Q: The target is a bacterial pyridoxamine 5'-phosphate oxidase N-terminal domain-containing protein.

Target sequence: MNLKDYFENNKGRGILATADKEGKVDVAVFSRPHIMDEETIAFIMPDRLTHHNLQSNNHAAYLFMEDGPEYKGVRLFLSKFREEKDTELLHSIRRRRYSSKEETEEEPRFLVFFKVDKILPLIGAGDK

Starting antibody Fv, numbered sequentially along its heavy (H:) and light (L:) chains: VH: QVELVQSGAEVKKPGESLKISCKGSGYSFNSYAIGWVRQAPGKGLEWMGIIILVFDFIRYSPSFQGQVTISADKSISTAYLQWSSLKASDTAMYYCARYKFLAPSFNLDYWGQGTLVTVSS VL: DIALTQPASVSGSPGQSITISCTGTSSDVEYINYISWYQQHPGKAPKLMIYEVSKRLSGVSNRFSGSKSGNTASLTISGLQAEDEADYYCSSFIFKDNIEVFGGGTKLTVL

A: All structures and outcomes here are computed rather than measured, so real binding may differ.

Q: Is H:Phe55Tyr + H:Ala103Tyr + L:Phe95Gln + L:Asn98Ser a predicted gain or loss for binding?

A: A large predicted loss, so the start remains the reference, the design to beat. There, H:Phe55 lies against target His34, Met36, Leu89 and Ile93, H:Ala103 against target Phe81, and L:Phe95 against target Arg82 and Glu84. The mutant cannot be placed reliably, and no single mutation can be blamed.

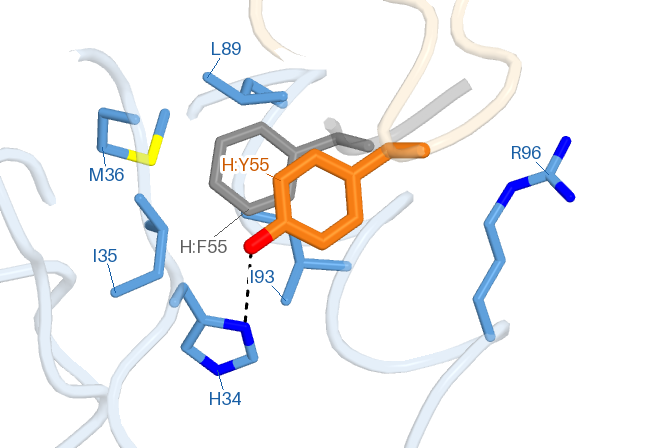
H:Phe55Tyr near target His34, Met36, Leu89 and Ile93, with the old side chain gray, the new one orange and target residues blue. In every panel, a dashed line is a polar contact in that particular model; the description keeps to bonds found in a majority of the models.

Q: Up, down or flat: expected binding after H:Phe101Asn?

A: Far down. H:Phe101, in CDR-H3, nestles among target Met36, Thr40, Phe81 and Phe113, while its backbone hydrogen-bonds to target Asp37. Asparagine yields no dependable complex, probably because a small polar amide cannot fill this mostly hydrophobic site.

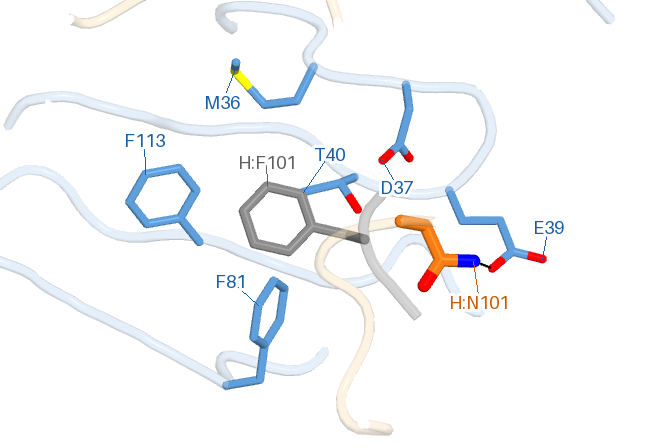
H:Phe101Asn among target Met36, Thr40, Phe81 and Phe113.

Q: Is H:Asn30Trp + H:Ile52Leu + H:Pro104Lys + L:Asn98Ile predicted to bind more strongly?

A: Yes, and it becomes the reference. L:Ile98 rests on target Leu89, which asparagine only grazes, although H:Leu52 eases away from that residue. H:Lys104 keeps proline's contacts with target Phe81 and Arg82, and H:Trp30 merely brushes target Lys4. The hydrophobic pairing at L:Ile98 may help, but its effect is not isolated.

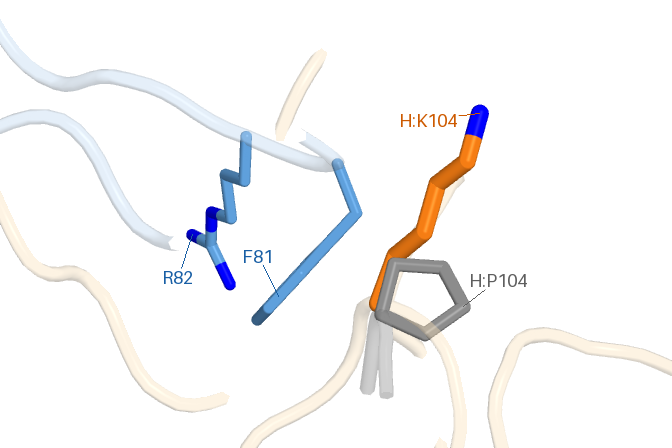
H:Pro104Lys beside target Phe81 and Arg82.

Q: Does H:Ala103Ile come out as a gain or a loss?

A: A predicted loss. In this background, alanine and isoleucine alike only skim target Phe81, so the contacts do not explain the drop.

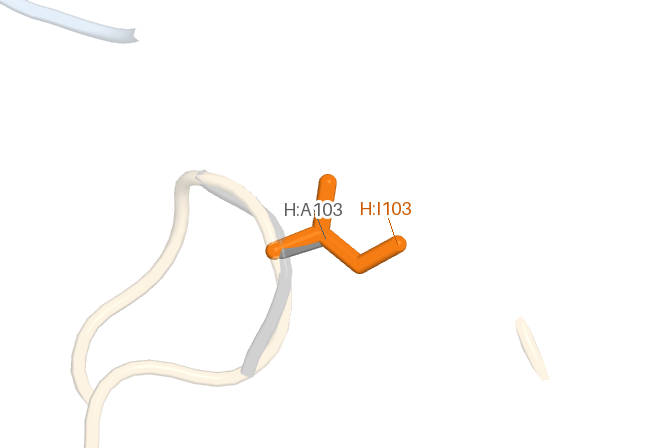
H:Ala103Ile, with no target residue near enough to draw.

Q: Is modelled binding up, down or flat after H:Phe101Tyr?

A: Sharply down. Tyrosine adds only a hydroxyl, yet the antibody no longer settles into a reliable position. The site lined by target Met36, Phe81 and Phe113 may lack the room or the hydrogen-bond partner for that group.

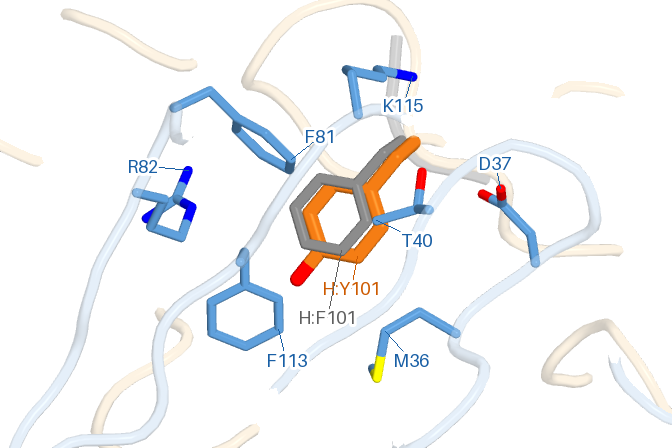
H:Phe101Tyr among target Met36, Thr40, Phe81 and Phe113.

Q: Is H:Phe55Gln expected to bind more strongly?

A: Yes, it appears to, and it is the new reference. This CDR-H2 position gives up the ring's contacts with target His34, Met36 and Ile93, keeps target Leu89, and gains a hydrogen bond to the backbone of target Ile35. A slimmer, more flexible side chain may fit better here, even though it touches less.

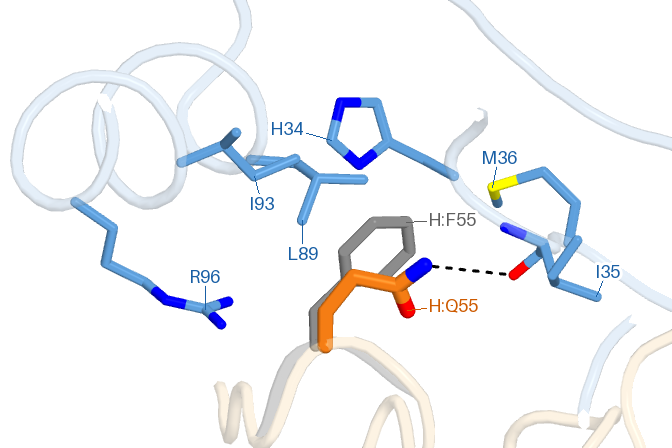
H:Phe55Gln near target His34, Ile35, Met36 and Leu89.

Q: Would you call L:Ile98Leu a gain or a loss?

A: Neither; the prediction is a wash, and isoleucine stays. Both isomers lie against target Glu88 and Leu89, so the branching of this CDR-L3 side chain seems to matter little.

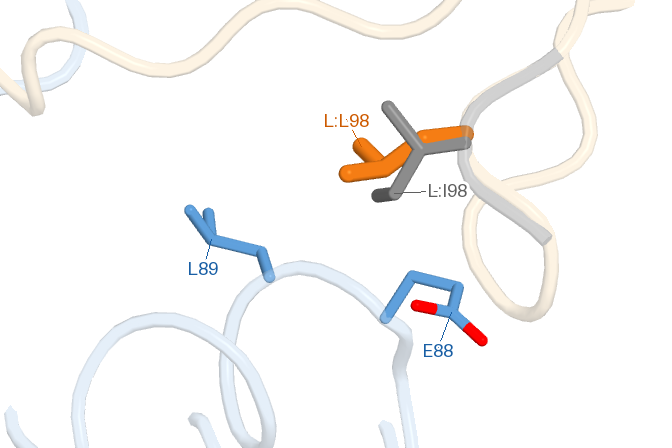
L:Ile98Leu beside target Glu88 and Leu89.

Q: Up, down or flat: predicted binding after H:Trp30Ser + H:Gln55Leu + H:Phe101Ile + L:Ile99Tyr?

A: Down by a wide margin. H:Ile101 still reaches target Thr40 and Phe81 but loses Met36 and Phe113. H:Leu55 lacks glutamine's bond to target Ile35 and leans on target Leu89 and Ile93. H:Ser30 keeps contact with target Lys4, and L:Tyr99 has no lasting partner. The missing ring is the likeliest cause, given the other H:Phe101 mutations, but this design cannot separate the effects.

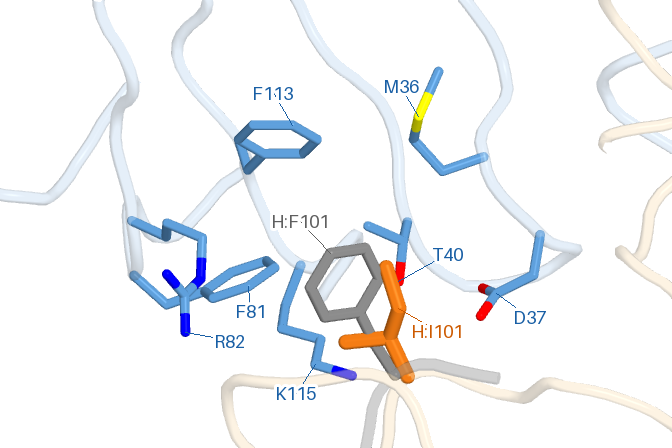
H:Phe101Ile among target Met36, Thr40, Phe81 and Phe113.

Q: Is stronger binding predicted for H:Val54Ser?

A: Yes, and serine is carried forward. Like valine, it sits against target Lys4 and Ile35, but its backbone now hydrogen-bonds to that lysine and its hydroxyl to the isoleucine's backbone. A small polar group seems well suited to this accessible stretch of main chain. The backbone of L:Phe95 also gains a bond to target Thr87.

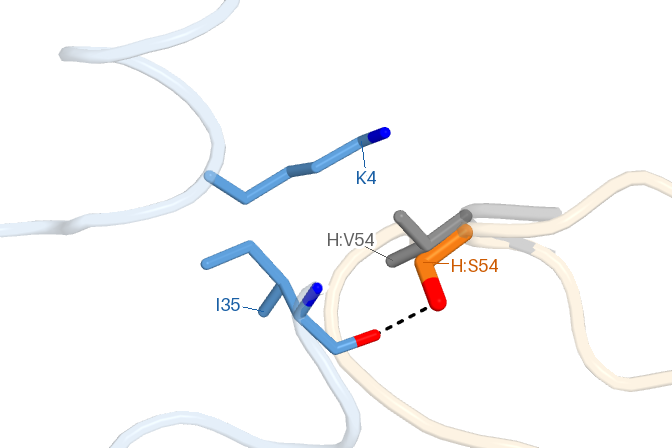
H:Val54Ser beside target Lys4 and Ile35.

Q: Is H:Trp30Asn + H:Tyr32Ser + H:Gln55Phe + L:Ile32Leu a gain or a loss?

A: Predicted binding is about level, so the reference stands. H:Ser32 loses tyrosine's hold on target Asp37 and Glu38, while H:Phe55 trades glutamine's side-chain hydrogen bonds for contact with target Leu89 and Ile93. The other mutated positions have little or no contact. Elsewhere H:Lys100 gains a salt bridge to target Asp37, so gains and losses may cancel.

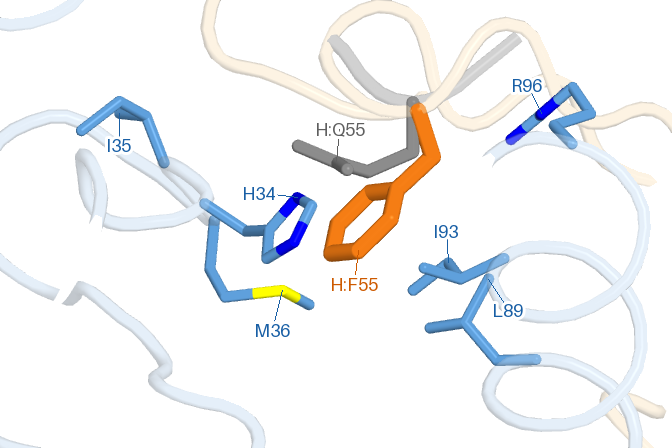
H:Gln55Phe near target His34, Ile35, Leu89 and Ile93.

Q: Does computed binding go up, go down or stay flat with H:Phe101Lys?

A: It falls steeply, and no trustworthy bound arrangement emerges. Lysine would put a charge where the ring meets target Met36, Phe81 and Phe113. Burying it is probably costly, and a flexible chain is a poor substitute for a flat aromatic face.

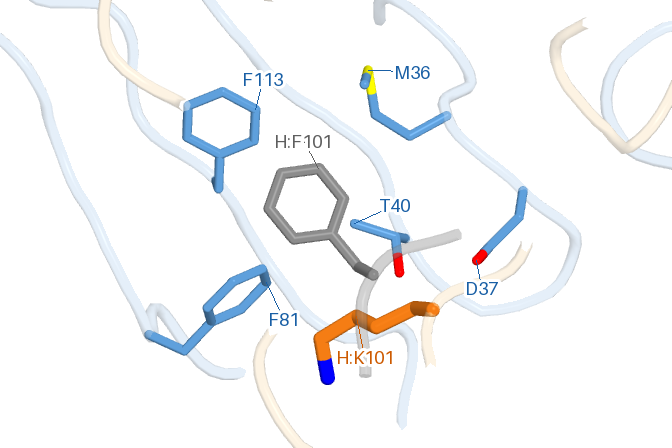
H:Phe101Lys among target Met36, Thr40, Phe81 and Phe113.

Q: Is H:Tyr27Lys predicted to bind more strongly?

A: No, it appears to bind more weakly. The tyrosine, in CDR-H1, hardly reaches target Glu38, and lysine even adds a backbone hydrogen bond to target Asn2. However, H:Ser28 loses its bonds to target Asn2 and Glu38, and H:Ser31 its bond to target Asp37. Tyrosine may hold the loop in shape for these neighbours.

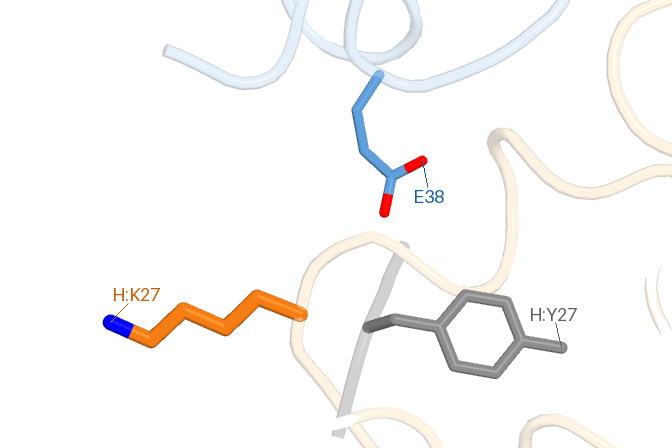
H:Tyr27Lys near target Glu38.

Q: Gain or loss for H:Asp56Leu?

A: Neither is predicted, and aspartate stays. Its salt bridge to target Arg96 in the starting design is already absent from the reference, and leucine makes the same glancing contact, so there seems little to lose.

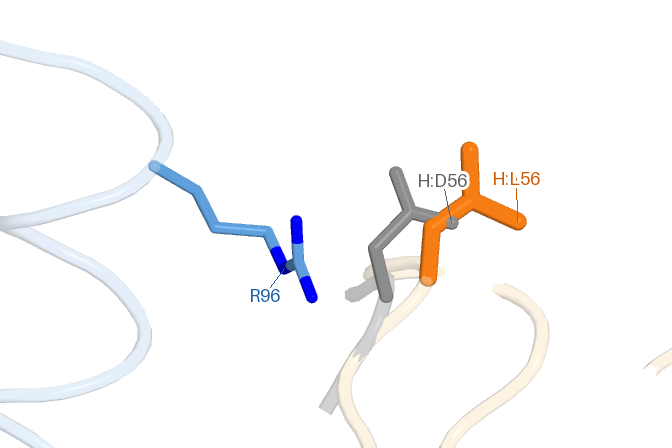
H:Asp56Leu near target Arg96.

Q: Up, down or flat: expected binding after H:Tyr27His?

A: Down. Histidine makes no consistent contact with the target, and H:Ser28 again loses its bonds to target Asn2 and Glu38. As with lysine, the smaller polar ring seems unable to support the loop as tyrosine does.

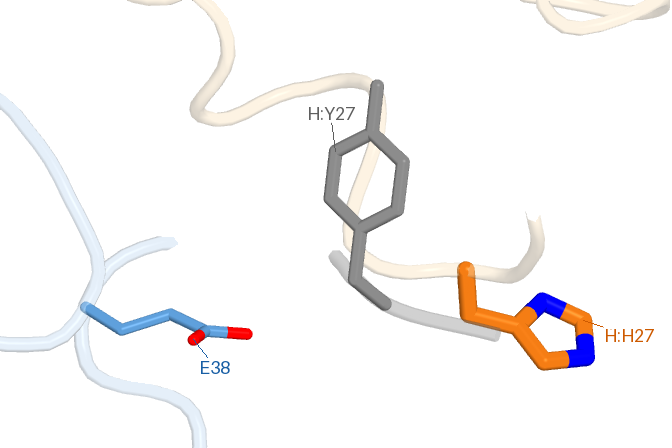
H:Tyr27His near target Glu38.

Q: Is H:Ser54Glu modelled as binding more strongly?

A: No, more weakly. Glutamate forms a salt bridge with target Lys4 but forfeits serine's hydrogen bonds to that lysine and to the backbone of target Ile35. Another new salt bridge joins H:Arg59 to target Glu88. Such charge pairs compete with water and may be worth less than serine's close fit.

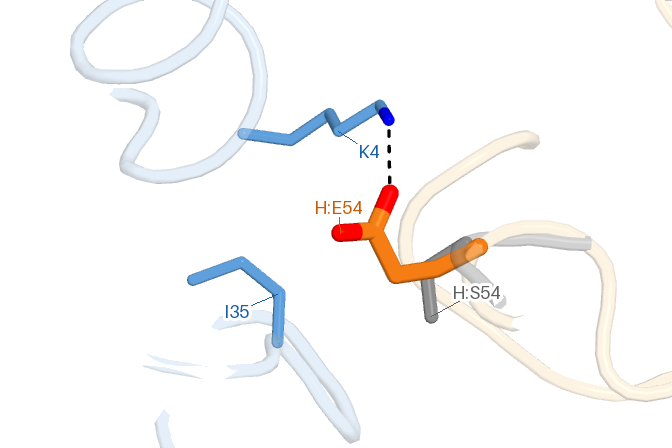
H:Ser54Glu beside target Lys4 and Ile35.

Q: Is H:Gln55Leu by itself a gain or a loss?

A: A predicted gain, and it becomes the reference. With H:Ser54 alongside, glutamine hydrogen-bonds to target His34, Ile35 and Arg96. Leucine drops those bonds and rests against target His34 and Leu89, while L:Ile98 regains contact with target Glu88. Leucine is similar in size to glutamine and probably cheaper to bury. This also suggests it is not what harms the design containing H:Phe101Ile.

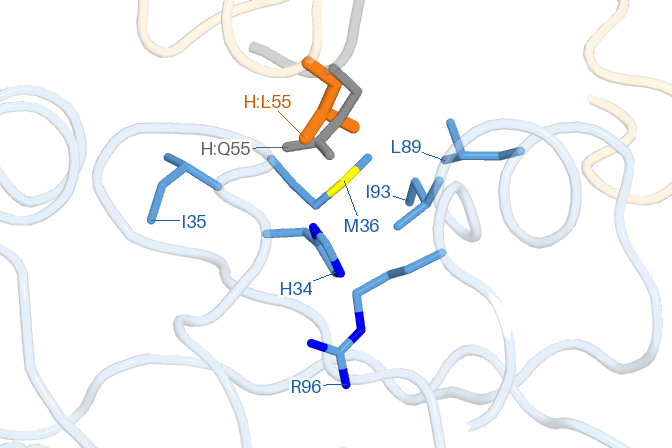
H:Gln55Leu near target His34, Ile35, Leu89 and Arg96.

Q: Is H:Ser28Arg + H:Ser31Asn + H:Tyr32Thr + L:Phe95Met predicted to bind more strongly?

A: No, far more weakly. H:Thr32 loses tyrosine's packing against target Asp37 and Glu38 and its hydrogen bond to the latter. H:Arg28 and H:Asn31 keep their backbone bonds and find partners at the target's N-terminus, while L:Met95 touches the same residues as phenylalanine. Losing H:Tyr32 may contribute, but the design containing H:Tyr32Ser holds level, so the cause is unresolved.

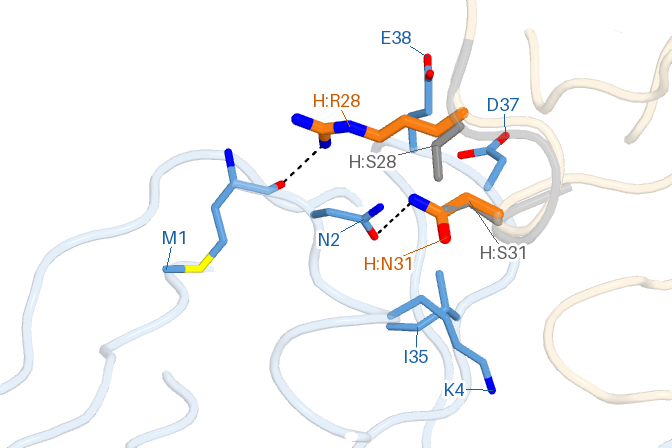
H:Ser31Asn + H:Ser28Arg near target Met1, Asn2, Asp37 and Glu38.

Q: Which design is best overall?

A: The one carrying H:Asn30Trp + H:Ile52Leu + H:Val54Ser + H:Phe55Leu + H:Pro104Lys + L:Asn98Ile. It is predicted to bind far better than the start, with a confidently modelled interface.

Its sequence: VH: QVELVQSGAEVKKPGESLKISCKGSGYSFWSYAIGWVRQAPGKGLEWMGIILLSLDFIRYSPSFQGQVTISADKSISTAYLQWSSLKASDTAMYYCARYKFLAKSFNLDYWGQGTLVTVSS VL: DIALTQPASVSGSPGQSITISCTGTSSDVEYINYISWYQQHPGKAPKLMIYEVSKRLSGVSNRFSGSKSGNTASLTISGLQAEDEADYYCSSFIFKDIIEVFGGGTKLTVL

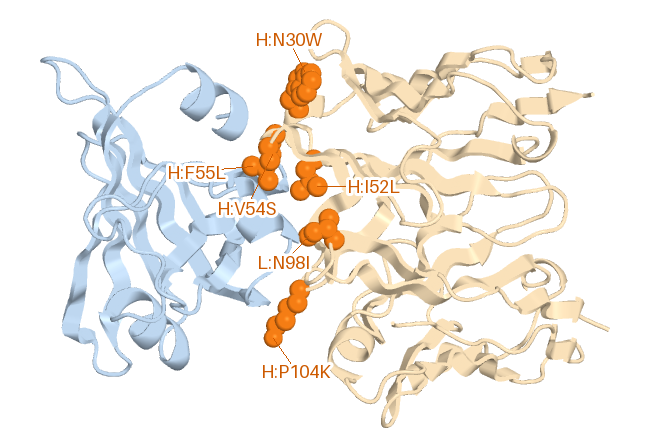
The whole final complex, with the target pale blue, the binder pale orange and side chains that differ from the start as orange spheres.

Q: What does this target want from a binder?

A: Above all, the predictions favor H:Phe101, set among target Met36, Thr40, Phe81 and Phe113. In CDR-H2 they favor a small hydrogen-bonding residue, H:Ser54, at the backbone of target Ile35, followed by a medium aliphatic one, H:Leu55, against target His34 and Leu89. Glutamine comes next at that position, ahead of phenylalanine.

In CDR-H1 they favor H:Tyr27, apparently to position H:Ser28 and H:Ser31 for bonds to target Asn2, Asp37 and Glu38. On the light chain, L:Ile98 covers target Glu88 and Leu89, and leucine serves about equally well.

They disfavor replacing H:Phe101, even with tyrosine, swapping H:Tyr27 for lysine or histidine, enlarging H:Ala103 to isoleucine, and trading the hydrogen bonds of H:Ser54 for a glutamate salt bridge.